# Nanobody replacements against a DUF721 domain-containing protein

The target is a DUF721 domain-containing protein from Candidatus Terrybacteria.

Target sequence: MGFLHLKQIIERERDAHPALREVGKIDGLRQAWETRGIALIPAPLQAHARSTVRLEAFRRECVVLRTEDASTAALLMMVRRDLLEVFRGHCPELSVRDVVIRHS

Starting nanobody, numbered sequentially along the chain: QVQLVESGGGLVQAGGSLRLSCAASGSTSGIILWGWYRQAPGKQRELVAAINSDGQIEYADSVKGRFTLSRDNAKNTVYLQMNSLKPEDTAVYYCNVLRGGFYWGQGTQVTVSS

The two are predicted to dock like this:
Amino acid sequence: MGFLHLKQIIERERDAHPALREVGKIDGLRQAWETRGIALIPAPLQAHARSTVRLEAFRRECVVLRTEDASTAALLMMVRRDLLEVFRGHCPELSVRDVVIRHS
Amino acid sequence: QVQLVESGGGLVQAGGSLRLSCAASGSTSGIILWGWYRQAPGKQRELVAAINSDGQIEYADSVKGRFTLSRDNAKNTVYLQMNSLKPEDTAVYYCNVLRGGFYWGQGTQVTVSS
Repeated sequence: MGFLHLKQIIERERDAHPALREVGKIDGLRQAWETRGIALIPAPLQAHARSTVRLEAFRRECVVLRTEDASTAALLMMVRRDLLEVFRGHCPELSVRDVVIRHS
Repeated sequence: QVQLVESGGGLVQAGGSLRLSCAASGSTSGIILWGWYRQAPGKQRELVAAINSDGQIEYADSVKGRFTLSRDNAKNTVYLQMNSLKPEDTAVYYCNVLRGGFYWGQGTQVTVSS
């Protein structure tokens, strides 16, 4: 079994199991944040945002982003509707309803 | 596509006030986020205050109660009223617009002497 074959086996098991399908949803949303969502943060601040923001959860059709940095949380709140459109565009099958920003 | 001109910076004594202006020209419809950031020597650029398209305003904790952001849509300008200035407010202040990408002004120096 080659490396590529193992990846295919893992993906099939994930799709066949409800808990593993939830992991796939999180991965897709995390990719959306990392590739498109981050672009809503000014470039000089993106490295910091990448290191402090994590996609914590997807529950009740809401993406939960968490950061301990108050400035980053404020920026995410200000562009929350645009973040929602990023997630909806990247993962339309998930029917994302809202984005929740948690600061702690 | 969007050009930003900051003005109003300068030297002021601690406890004093300054008003920064940022005038936008070019393709200014559809601005998502418009605000002020500052960078002191040796530090990372940080948010000071911003307003979004819904009219919500956020301030950095360090400036709340002292700084007031306002927007004049007729003039395509945002203002930052800075009161009770402290030496730690010394920085280059940058205006920034998010509209299909980010656009920065050239910056205006604010220096607060003790």

All structures and binding effects described here are computed, not measured.

## 1. Leu98Phe

Q: Quick check on Leu98Phe in the nanobody: predicted gain, loss, or wash?

A: A large loss. Leu98, in CDR3, rests against the target's Leu40, but with Phe the complex cannot be modelled reliably. The rigid ring may be too bulky here. The starting design remains the parent sequence.

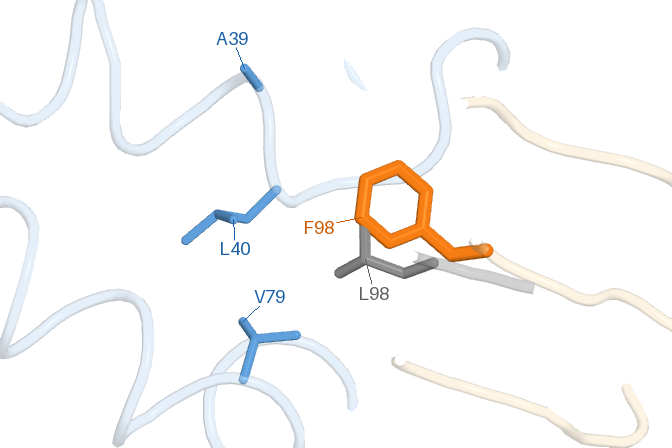
Leu98Phe near target Ala39, Leu40 and Val79, with the old side chain gray, the new one orange and target residues blue. Here and below, any dashes link polar atoms that lie close in one sampled model; only those that persist from model to model count as bonds in the text.

## 2. Asn52Arg

Q: Assume Asn52Arg were introduced. Is binding predicted to drop?

A: Yes, sharply. Asn52, in CDR2, lies against the target's Met78 and hydrogen-bonds to its backbone. The mutant has no dependable binding arrangement, perhaps because Arg is too long to reproduce that close fit. Asn stays.

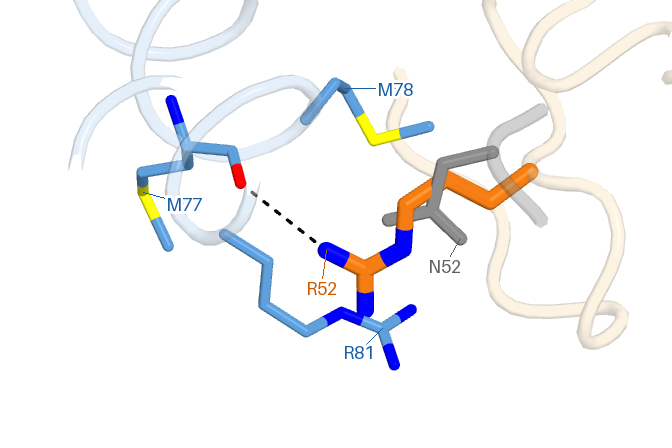
Asn52Arg near target Met77, Met78 and Arg81.

## 3. Trp34Met/Gln56Glu/Glu58Tyr

Q: Is the Trp34Met/Gln56Glu/Glu58Tyr mutant predicted to bind more strongly?

A: Yes, and it becomes the parent sequence. Position 34, in CDR1, has no consistent target contact either way. In CDR2, position 56 still only grazes the target's Met78, while Tyr58 meets target Ala74 and Met78 as Glu did. Framework Arg45 loses contact with target Pro44. Removing a charge from the nonpolar Ala74/Met78 patch may help, but no single replacement can be credited.

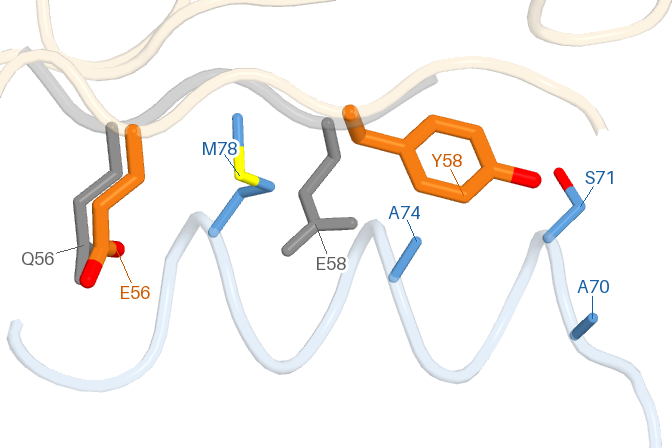
Glu58Tyr and Gln56Glu near target Ala70, Ser71, Ala74 and Met78.

## 4. Asn52Tyr

Q: What is the prediction for Asn52Tyr: gain, loss, or wash?

A: A large loss, so Asn stays. As with Arg, no trustworthy complex emerges. Both results suggest that a big side chain cannot fit where Asn reaches the backbone of the target's Met78.

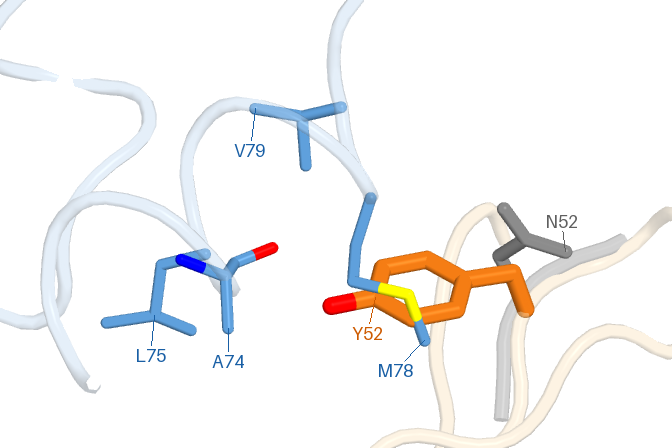
Asn52Tyr laid onto the parent's pose, near target Ala74, Leu75, Met78 and Val79.

## 5. Asp54Gln

Q: Suppose Asp54Gln were introduced. Is binding predicted to drop?

A: No, it should stay about level. Asp54, in CDR2, forms a salt bridge with the target's Arg81, whereas neutral Gln simply leans against that residue. The charge pair may add little, as is common when water competes for both partners. The parent sequence is kept.

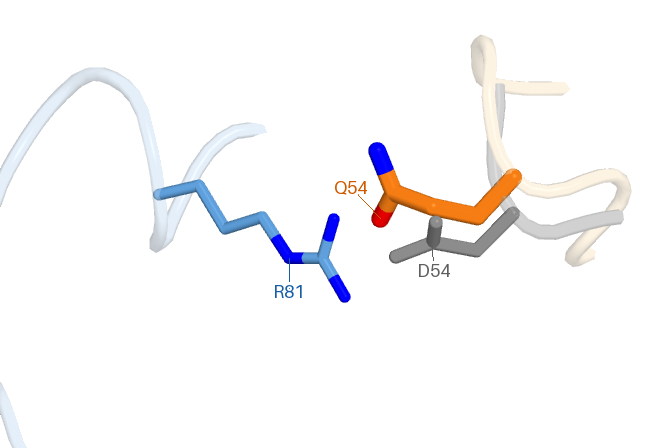
Asp54Gln beside target Arg81.

## 6. Asp54Ile

Q: Is the Asp54Ile mutant predicted to bind more strongly?

A: No, it appears comparable. Ile gives up the salt bridge and only brushes the target's Arg81. With acidic, neutral polar and hydrophobic residues faring alike, this position seems tolerant. Asp is retained.

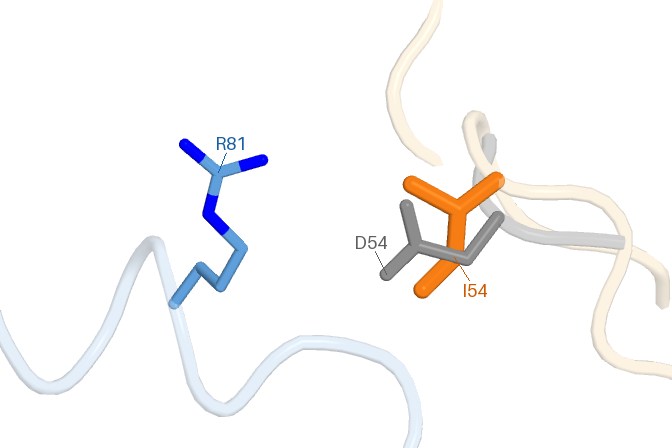
Asp54Ile beside target Arg81.

## 7. Tyr58Arg

Q: Quick check on Tyr58Arg: predicted gain, loss, or wash?

A: A loss. Arg keeps Tyr's contacts with target Ala74 and Met78 and also reaches Met77, while framework Tyr37 picks up target Leu75. The extra contacts may not repay the cost of placing a charge against nonpolar side chains. The mutant is set aside.

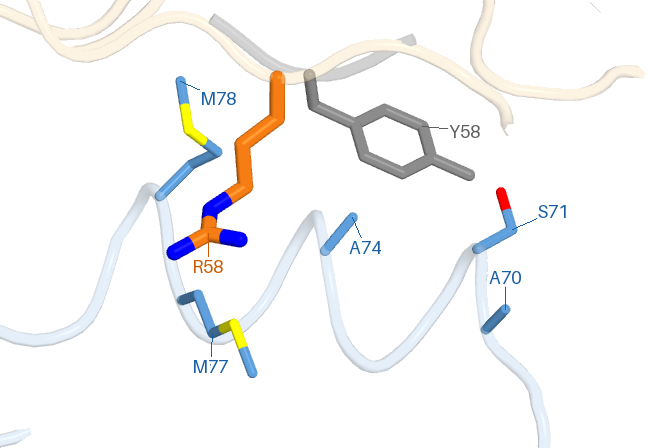
Tyr58Arg near target Ala70, Ser71, Ala74, Met77 and Met78.

## 8. Tyr58Val

Q: Assume Tyr58Val were introduced. Is binding predicted to drop?

A: No, it is predicted to rise greatly, and this becomes the parent sequence. Val still touches target Ala74 and Met78. Elsewhere, the nanobody's Arg45 regains target Pro44, and its Glu56 settles against Met78. A compact hydrophobic side chain probably suits this helix face and lets neighbouring residues approach.

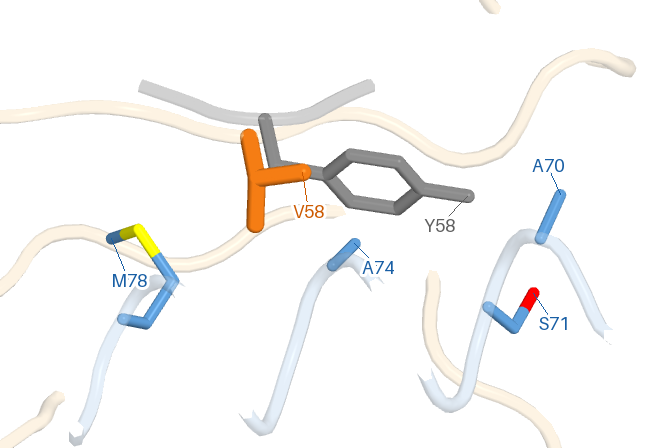
Tyr58Val near target Ala70, Ser71, Ala74 and Met78.

## 9. Val58Glu

Q: Is the Val58Glu mutant predicted to bind more strongly?

A: No, far more weakly. Restoring the starting residue leaves the nanobody without a reliable modelled placement. Like Arg, Glu is long and charged, so it probably suits the target's Ala74 and Met78 less well than Val, which stays.

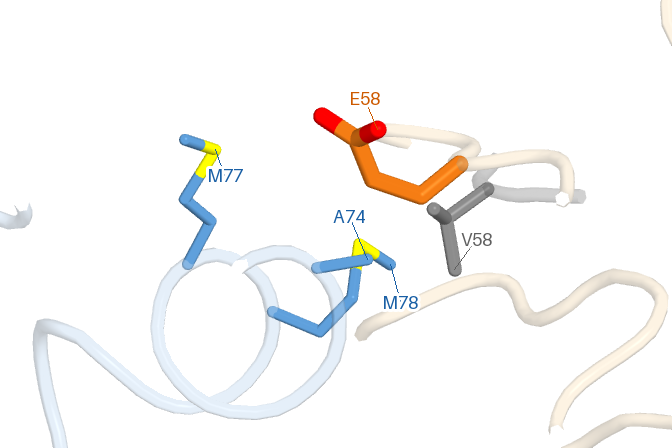
Val58Glu near target Ala74, Met77 and Met78.

## 10. Val58Ile

Q: What is the prediction for Val58Ile: gain, loss, or wash?

A: A loss. Ile keeps target Ala74 and Met78 and adds Leu75. Since it is also hydrophobic and branched, size is the likely difference: even one more carbon may disturb the fit. Val is kept.

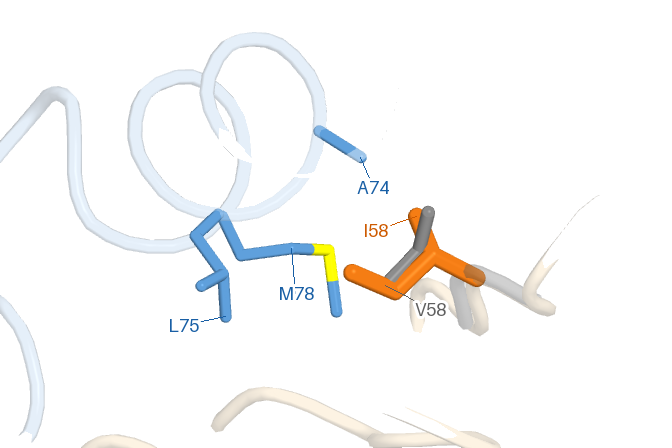
Val58Ile near target Ala74, Leu75 and Met78.

## 11. Phe102His

Q: Suppose Phe102His were introduced. Is binding predicted to drop?

A: No, it is predicted to rise, giving a new parent sequence. Phe102, in CDR3, lies against target Leu40, Ile41 and Pro42. His keeps the last two contacts and hydrogen-bonds to the backbone of Ala39 and Leu40. Its polar ring probably satisfies backbone groups at the end of this target helix, which Phe cannot do.

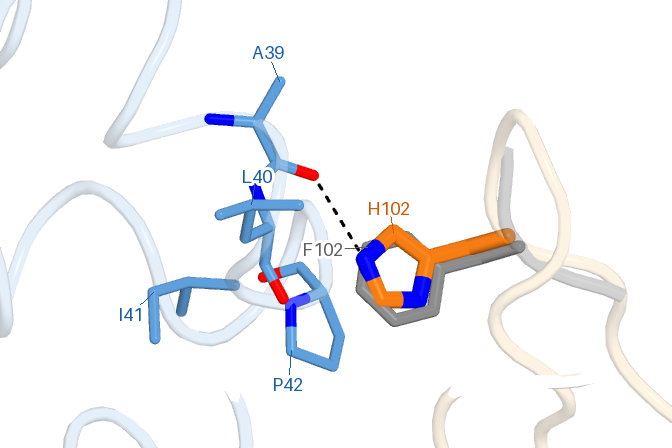
Phe102His near target Ala39, Leu40, Ile41 and Pro42.

## 12. Ile32His/Glu56Gly/His102Ile

Q: Is the Ile32His/Glu56Gly/His102Ile mutant predicted to bind more strongly?

A: No, far more weakly, and it is discarded. In the parent, Ile32 of CDR1 touches target Asp82, Glu56 touches target Met78, and His102 bonds to the target backbone. The mutant yields no credible complex. Ile cannot make His102's hydrogen bonds and Gly has no side chain to offer, but the three effects cannot be separated.

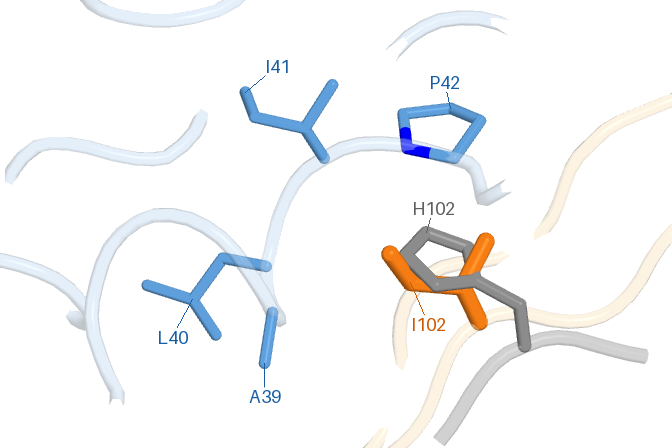
His102Ile near target Ala39, Leu40, Ile41 and Pro42.

## 13. Val58Glu with His102 present

Q: Quick check on Val58Glu in the current parent sequence: predicted gain, loss, or wash?

A: A loss, though milder than before. This time the complex can be modelled, with Glu against target Ala74 and Met78, possibly because His102 helps anchor it. The partners are the same as Val's, which suggests that side-chain size and charge make the difference. Val stays.

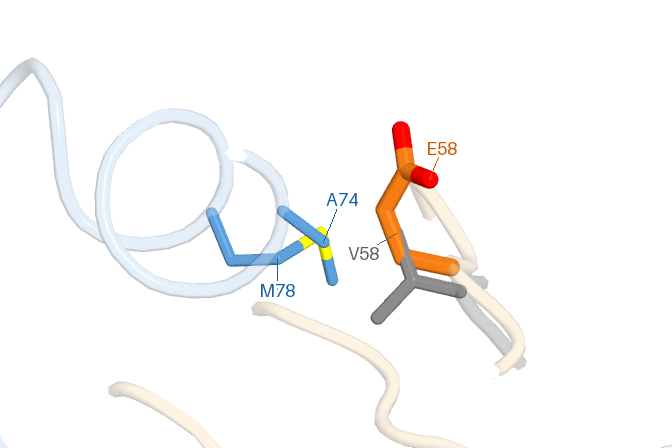
Val58Glu near target Ala74 and Met78.

## 14. Ile32Val

Q: Assume Ile32Val were introduced. Is binding predicted to drop?

A: No, it should stay about level. Val is one carbon smaller but still rests against the target's Asp82, so that carbon seems dispensable. The parent sequence is unchanged.

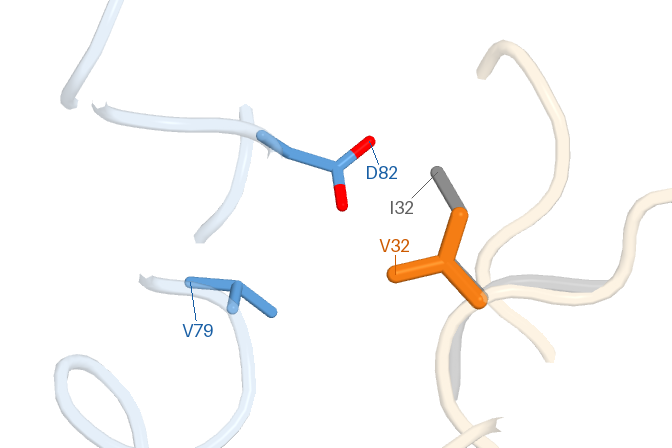
Ile32Val near target Val79 and Asp82.

## 15. Leu33Phe

Q: Is the Leu33Phe mutant predicted to bind more strongly?

A: No, far more weakly. Leu33, in CDR1, sits against the target's Met78, whereas Phe meets Val79 instead. The nanobody's Glu56 also loses Met78, although its His102 gains side-chain packing with target Leu40. The larger ring seems to unsettle the cluster around Met78, and Leu is kept.

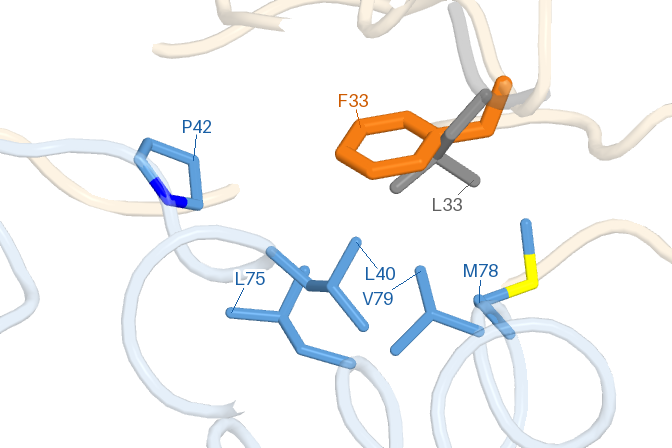
Leu33Phe near target Leu40, Pro42, Leu75, Met78 and Val79.

## 16. Ser29Phe/Met34Trp/Glu56Gln

Q: What is the prediction for Ser29Phe/Met34Trp/Glu56Gln: gain, loss, or wash?

A: A wash, so the parent sequence stands. CDR1 positions 29 and 34 make no lasting target contact before or after, and Gln56 touches the target's Met78 as Glu did. Two of these replacements undo changes from mutant 3, hinting that Met34 and Glu56 matter little, although opposing effects could cancel.

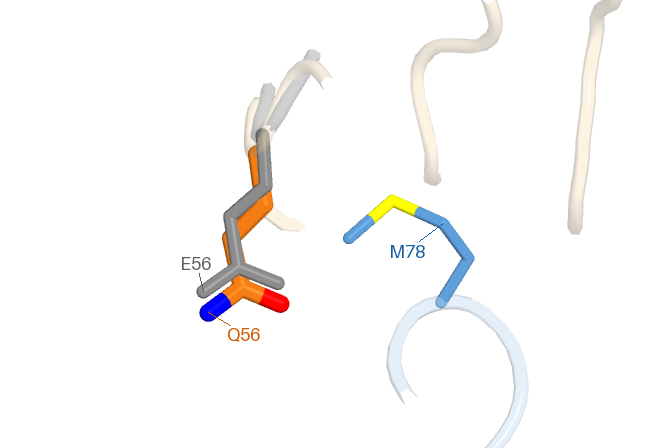
Glu56Gln beside target Met78.

## 17. Ile57Leu

Q: Suppose Ile57Leu were introduced. Is binding predicted to drop?

A: No, it should stay about level. At this CDR2 position, both isomers only skim the target's Met78, so branching probably has little influence on the interface. Ile is retained.

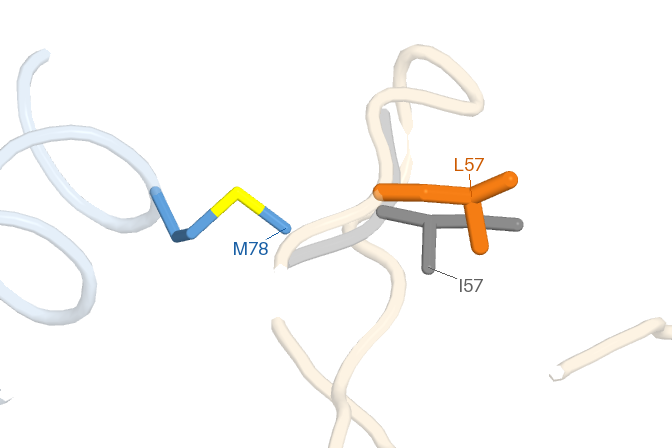
Ile57Leu beside target Met78.

## The best design

Mutant 11 is the best overall, carrying Trp34Met/Gln56Glu/Glu58Val/Phe102His relative to the start. It is predicted to bind far better than the starting nanobody, with a confidently modelled interface.

Final sequence: QVQLVESGGGLVQAGGSLRLSCAASGSTSGIILMGWYRQAPGKQRELVAAINSDGEIVYADSVKGRFTLSRDNAKNTVYLQMNSLKPEDTAVYYCNVLRGGHYWGQGTQVTVSS

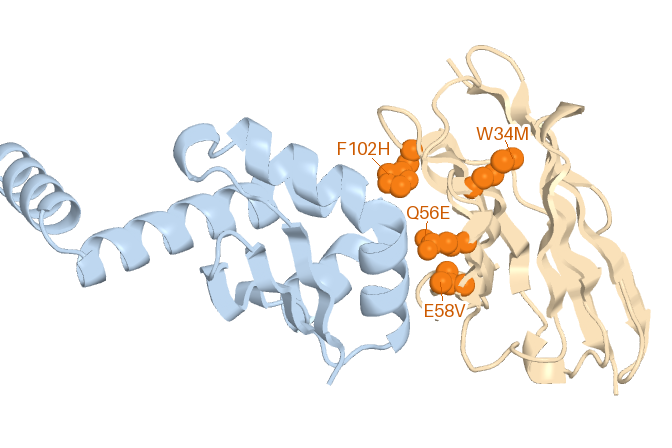
The whole final complex, with the target pale blue, the nanobody pale orange and side chains that differ from the start as orange spheres.

## What this target wants from a binder

The predictions favor a close fit around the target's helical Met78. In the nanobody, that means Leu at 33, Asn at 52 to hydrogen-bond to the backbone, and small, hydrophobic Val at 58 against target Ala74 and Met78.

Along target residues 39 to 42, they favor Leu at nanobody position 98 and His at 102, whose ring combines nonpolar contact with backbone hydrogen bonds. Framework Tyr37, Arg45, Leu47 and Trp104 together cover target Pro42, Pro44, Leu45 and Leu75, although none was varied.

Nanobody position 54 appears tolerant despite its salt bridge, and conservative replacements at 32, 56 and 57 change little. The predictions disfavor bulkier residues at 33, 52 and 98, and charged or larger residues at 58, even when these touch more of the target.